# Reading a nanobody's interface with the ribonuclease VapC

The starting design is a nanobody that sits against a mostly helical face of VapC, a bacterial ribonuclease.

Target sequence: MADKITLVDTTILIDYFRKTDKANSKLIALFDQGYDFSISAITHYEIYSGATSAQLPFWTSMLARTEVLFFDQTISQTAVDINAMLKQKRKQIGIADLFIAATAISNNLPLATLNRKHFDRIDGLPLLD

Starting nanobody: ELQLVESGGGLVQAGGSLTVSCAASGRTISDFILGWSRQAPGKERELVAVISVDGSTGNADTVKGRFTISRDNAKNTLYLQMNSLKPEDTAMYYCAAWPVPPRGKDYWGQGTQVTVSG

Co-folded model of the target and the binder:
């Protein structure tokens, strides 16, 4: 059983895929810190909708044992609450990032992402370095 | 550590066929995603074909219908059968292995040259 779980977004997975030396990837750094990872249904969509035909078996194999967190009514309500707060601040973010943040918060998970500026405005969302 | 060595490259006429092989040593390939990439002079490396642990395959559109990736876990070997070769297929061909789960580095061979003339 992993002691620590983080949600990762598409940027972390693409960073891993593209790095020639995987040891320099953020994903491997997270494993070295003792984390395992999960992804949101939004990230699942983004990976597979962007994958080329050559890439599909890679993603299928890499993510075969990765938990994909459902987007349900509880997460939807969390997204509503986050969006209302951001709207008051005039700091709204795109809907995909909003749903990813809501998934992390609703599941009591930190988020790992290379787009920290999109998420650091959201109170209650721990971001991993 | 896993070591990968390609072989089988060479000169072939347009329209011909060639099989390149990738022999693995040091570890078994059974828990790896395996693939072939190629790099022509002055071009970026292109992922050509991938075979998963369960045997599912995918090809780049540029080689779809012409190239077939396969693995033989008992012989610890990866293959690429290339048919209907075109001058555009001329490149250095590299085999690669990615661990599953993704804990650790990927592995690459030093490449084998395929040259298609005519």
């Amino acid at each position: 059983m992993a002691d620590k779980i983080t949600l990762v977004d598409t940027t972390i997975l693409i960073d891993y895929f593209r790095k020639t030396d995987k040891a320099n990837s953020k994903l491997i750094a997270l494993f070295d810190q003792g984390y395992d990872f999960s992804i949101s249904a939004i990230t699942h969509y983004e990976i597979y909708s962007g994958a080329t035909s050559a890439q599909l078996p890679f993603w299928t194999s890499m993510l075969a044992r990765t938990e994909v967190l459902f987007f349900d009514q509880t997460i939807s309500q969390t997204a509503v609450d986050i969006n209302a707060m951001l709207k008051q601040k005039r700091k709204q973010i795109g809907i995909a990032d909003l749903f990813i943040a809501a998934t992390a918060i609703s599941n009591n998970l930190p988020l790992a992402t290379l787009n920290r500026k999109h998420f650091d405005r959201i109170d209650g969302l721990p971001l991993l370095d | 550590e896993l070591q990968l060595v390609e072989s089988g490259g060479g000169l072939v006429q347009a329209g011909g066929s060639l099989t390149v092989s990738c022999a693995a040593s040091g570890r078994t390939i059974s828990d790896f995603i395996l693939g072939w990439s190629r790099q022509a002079p002055g071009k970026e490396r292109e992922l050509v074909a991938v075979i998963s642990v369960d045997g599912s395959t995918g090809n780049a559109d540029t080689v779809k219908g012409r190239f077939t990736i396969s693995r033989d876990n008992a012989k610890n070997t990866l293959y690429l059968q290339m048919n209907s070769l075109k001058p555009e297929d001329t490149a250095m061909y590299y085999c690669a292995a990615w661990p599953v789960p993704p804990r650790g580095k990927d592995y690459w061979g030093q490449g084998t040259q395929v040259t298609v003339s005519g």

Numbering runs sequentially along each chain, with no antibody scheme. Every structure and binding effect here is a prediction model's presumably sensible guess, and none is measured.

The nanobody's I33 (CDR1), V50 (CDR2) and W98 (CDR3) gather around target F58, while framework L47 rests against target F17, A54 and Q55. Binder N59 shares a backbone hydrogen bond with target A54. In CDR3, P102 nestles among target Y16, F31 and M62, R103 forms a salt bridge with target D36, and D106 lies against target K22.

Each step mutates the best design so far.

## P99->G + D106->E

In CDR3, P99 grazes target Y16 and D106 meets target K22. What do a flexible glycine and a longer acid do?

The pair underperforms in silico, with no reliable pose. Losing proline may loosen the loop, but the two effects cannot be separated.

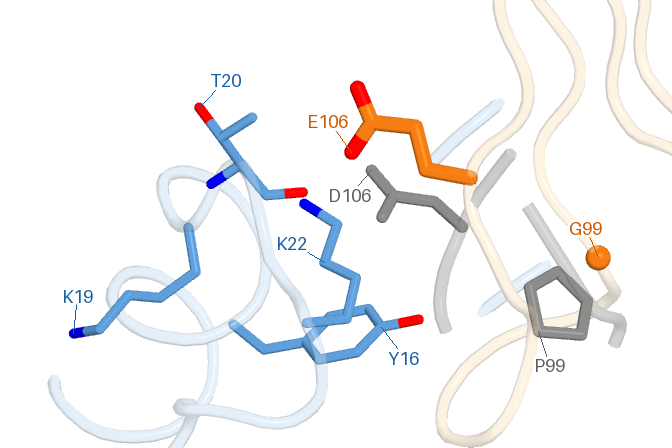
P99->G + D106->E near target Y16, K19, T20 and K22, with old side chains gray, new ones orange and target residues blue. Only one of the repeated predictions is pictured each time, with dashes for its possible hydrogen bonds; the text goes by what most predictions agree on, which may be fewer bonds.

## G58->M

G58 in CDR2 skims target S53, A54 and P57. Does methionine suit that spot?

It is a predicted loss, and the model cannot place the nanobody confidently. There may be too little room for a side chain.

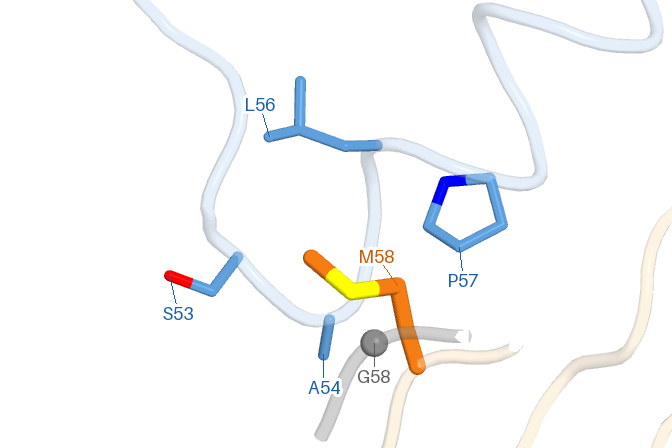
G58->M beside target S53, A54 and P57.

## V50->W + R103->E

Binder V50 sits against target A54, P57 and F58, while R103 contacts target F31 and D36. How does added bulk fare alongside a charge reversal?

This variant is less likely to bind, by the model, and its pose is uncertain. Tryptophan could crowd the helix, glutamate could repel target D36, or both.

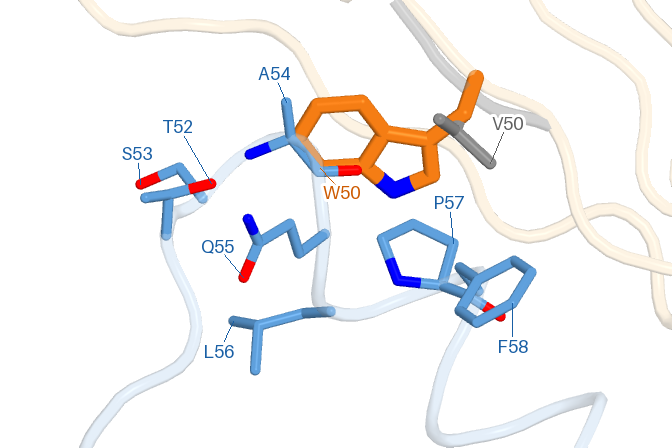
V50->W, overlaid on the earlier pose, near target A54, P57 and F58.

## R103->Y

What if R103, with its contacts to target F31 and D36, becomes an uncharged aromatic?

Predicted binding is about the same, so arginine stays. Tyrosine still leans on target F31 without the salt bridge, suggesting that the charge pair is dispensable.

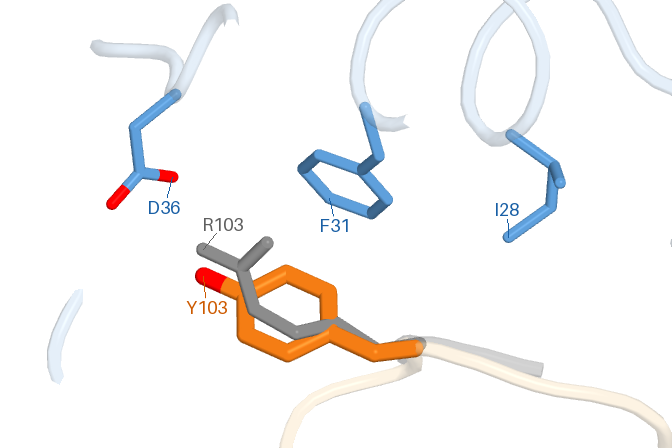
R103->Y with target I28, F31 and D36.

## G58->Y + N59->W

Binder G58 brushes target S53, A54 and P57, and N59 bonds to target A54's backbone. What happens when both become aromatic?

The nanobody is predicted to bind worse and has no dependable pose. Crowding is plausible, though this step cannot assign it to either ring.

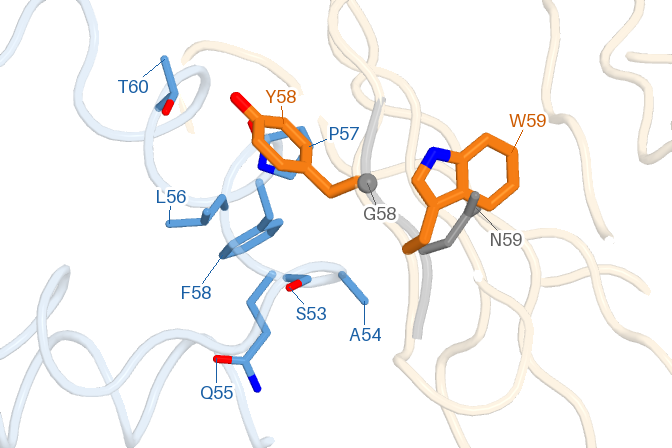
G58->Y + N59->W, overlaid on the earlier pose, near target S53, A54 and P57.

## P102->V

Can valine stand in for binder P102 among target Y16, F31 and M62?

The swap brings a predicted loss and leaves the pose unresolved. Valine is also hydrophobic, so proline's shape or backbone constraint probably matters.

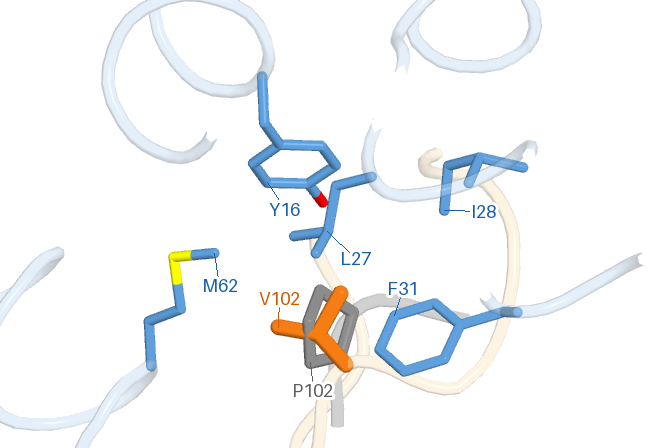
P102->V among target Y16, L27, F31 and M62.

## D106->H

How does histidine compare with binder D106 beside target K22?

Histidine underperforms in silico, with no trustworthy contacts to inspect. Its ring may be too bulky for this target loop.

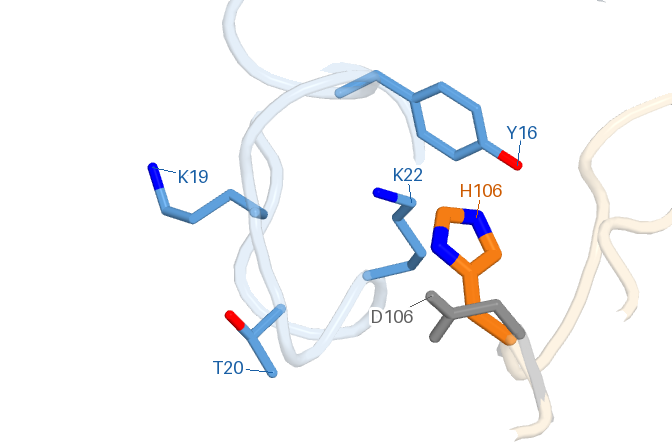
D106->H, overlaid on the earlier pose, near target K19, T20 and K22.

## D106->R

What about replacing the same aspartate, next to target K22, with arginine?

By the model, binding becomes less likely, and no clear pose emerges. A long, positive side chain may sit poorly near target K19 and K22.

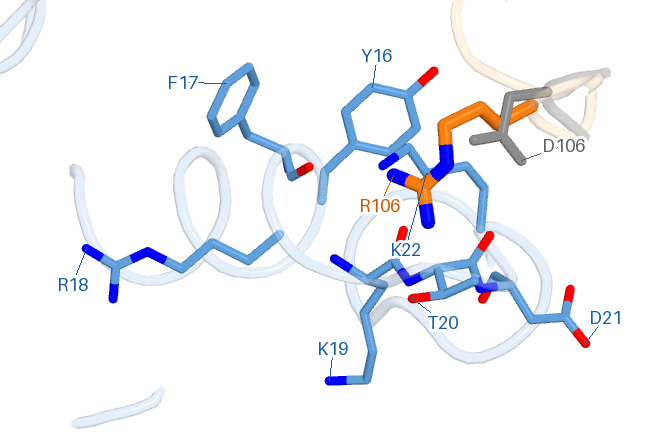
D106->R, overlaid on the earlier pose, along target Y16 through K22.

## S56->L

S56 in CDR2 only just reaches target P57. What does a larger, hydrophobic leucine do?

It outperforms the start in silico and is carried forward. Leucine settles against target P57 and T60, probably burying nonpolar surface that serine leaves exposed.

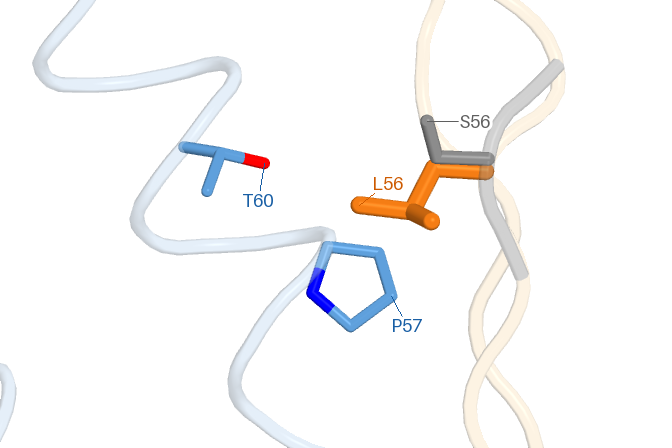
S56->L with target P57 and T60.

## G58->A

Alanine adds a single methyl where binder G58 skims target S53, A54 and P57. Does that matter?

It does: the variant is predicted to bind worse and lacks a convincing pose. The fit may be very close, or the backbone may need glycine's freedom.

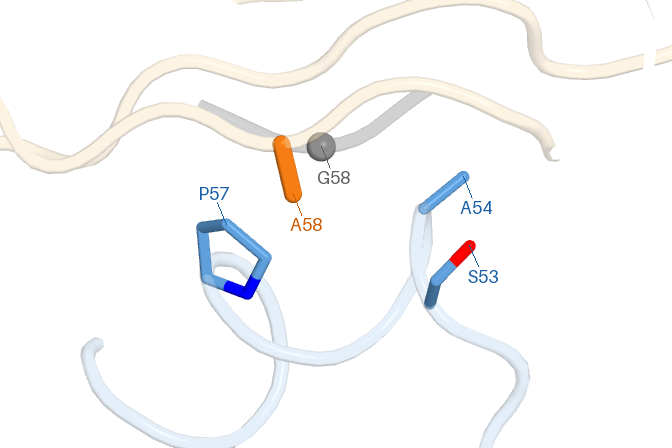
G58->A facing target S53, A54 and P57.

## G58->V

How does branched valine fare in place of that glycine, by target S53, A54 and P57?

The predicted loss is large, with no reliable placement. Branching next to the backbone would plausibly aggravate either crowding or strain.

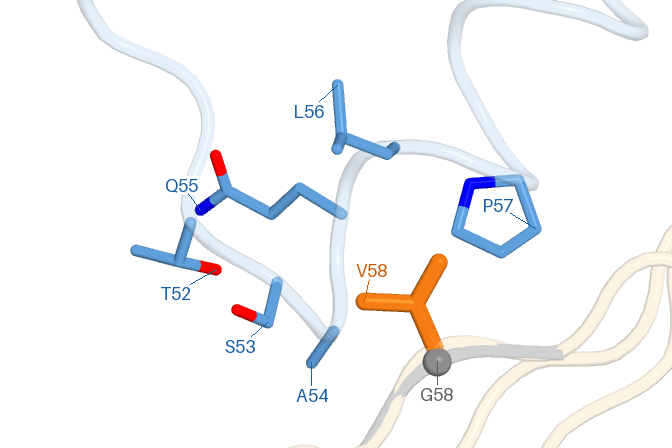
G58->V, overlaid on the earlier pose, near target S53, A54 and P57.

## N59->Y

Binder N59 holds target A54 backbone to backbone. Does tyrosine change anything?

The variant ties in silico and is not kept. The bond persists, presumably because it needs no particular side chain, and binder K64 gains a hydrogen bond to target S53.

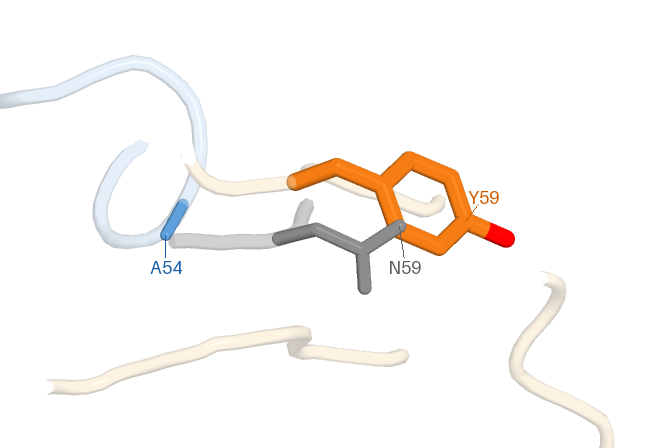
N59->Y beside target A54.

## G104->E

G104 in CDR3 lightly contacts target K22 and I28. What comes of giving it an acidic side chain?

The result is a predicted gain, and E104 joins L56 in the best design so far. Glutamate merely grazes target Y16 and I28, so the contacts do not explain the improvement.

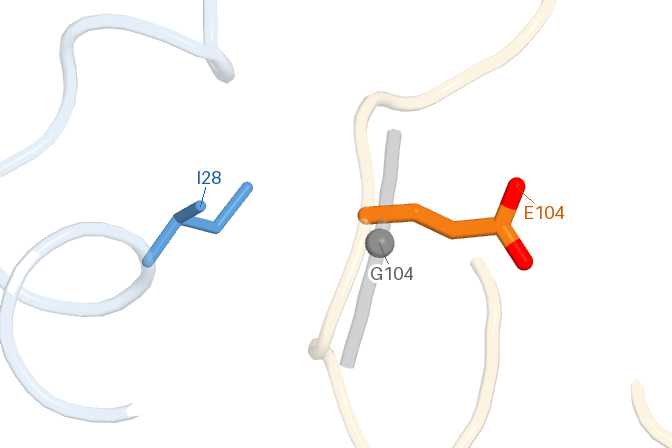
G104->E near target I28.

## P102->I

Binder P102 now lies among target Y16, L27, F31 and M62. Does isoleucine suit this patch?

It is predicted to bind worse. Isoleucine keeps target Y16 and M62 but trades L27 and F31 for F58. Binder L47 gains contact with target Q55, and E104 a backbone hydrogen bond to target Y16. Meanwhile, binder S52, V53 and L56 lose their respective contacts with target P57, S61 and T60. As with valine, removing proline may reshape the loop.

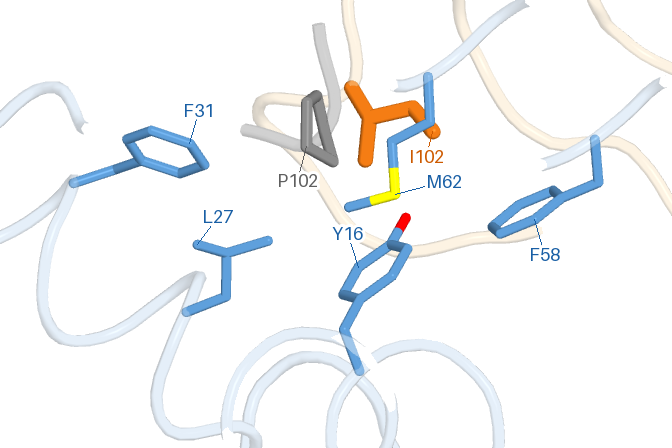
P102->I among target Y16, L27, F31, F58 and M62.

## N59->T + D106->S

Binder N59 bonds to target A54's backbone, and D106 now forms a salt bridge with target K22. How do two small hydroxyl side chains compare?

Together they make binding more likely, by the model, and both are kept. T59 preserves the backbone bond, while S106 exchanges the salt bridge for a hydrogen bond to target K19's backbone. In the framework, R45 bonds to target R18's backbone and L47 gains contact with target F17 and Q55. Binder S52, V53 and L56 release target P57, S61 and T60, respectively.

Serine's small size may let the nanobody settle closer to the target loop, but neither mutation is tested alone, so neither gets sole credit.

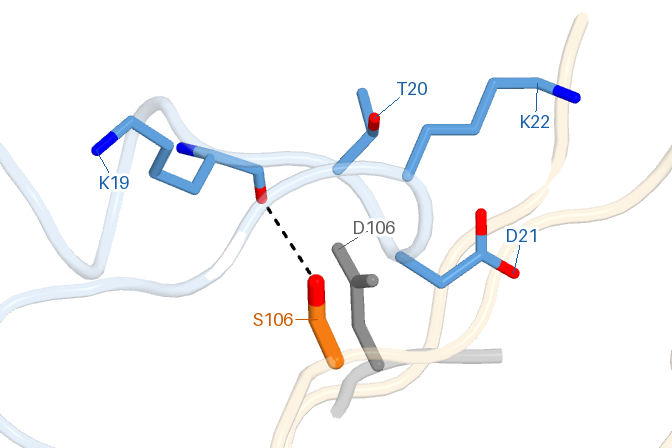
D106->S beside target K19, T20, D21 and K22.

## G58->Y

Binder G58 still skims target S53, A54 and P57. What does tyrosine do as a single mutation?

It underperforms by a wide margin in silico. The ring presses against those same residues, and binder V100 gains target S61. However, binder I33, R45 and L47 lose target M62, R18 and F17, respectively. The added bulk seems to lever the nanobody away from its other contacts.

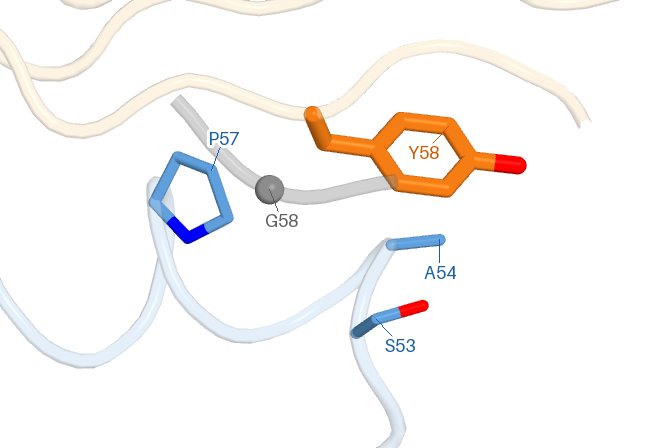
G58->Y with target S53, A54 and P57.

## S56->L + N59->T + G104->E + D106->S

The best design overall carries these four mutations and is predicted to bind far better than the start.

Final nanobody: ELQLVESGGGLVQAGGSLTVSCAASGRTISDFILGWSRQAPGKERELVAVISVDGLTGTADTVKGRFTISRDNAKNTLYLQMNSLKPEDTAMYYCAAWPVPPREKSYWGQGTQVTVSG

Its confidently modelled interface also includes binder D61 hydrogen bonding to target S53, binder K105 against target D21, and binder W108 against target T20 and D21.

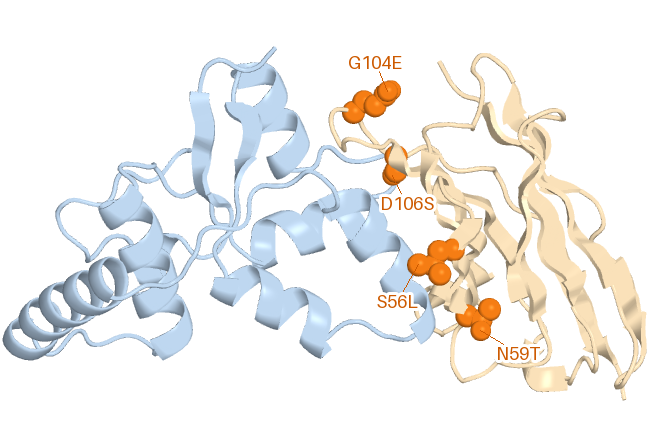
The final complex, with the target pale blue, the binder pale orange and the mutated side chains as orange spheres.

## What VapC wants from a binder

The predictions favor hydrophobic cover for the target's helices: binder I33, V50 and W98 around target F58, binder L47 on target F17, and leucine at binder position 56 over target P57. Proline at binder position 102 suits the patch around target Y16 and M62 better than valine or isoleucine does.

Binder position 59 bonds through its backbone and accepts asparagine, tyrosine or threonine. Position 103 covers target F31 with either arginine or tyrosine, and 104 prefers glutamate to glycine for unclear reasons. At 106, the model favors a small polar residue, with serine doing well alongside T59.

The predictions argue against histidine or arginine at binder position 106, and against the pairs P99->G + D106->E and V50->W + R103->E. Above all, they favor keeping binder G58, where every replacement tried, even alanine, is a predicted loss.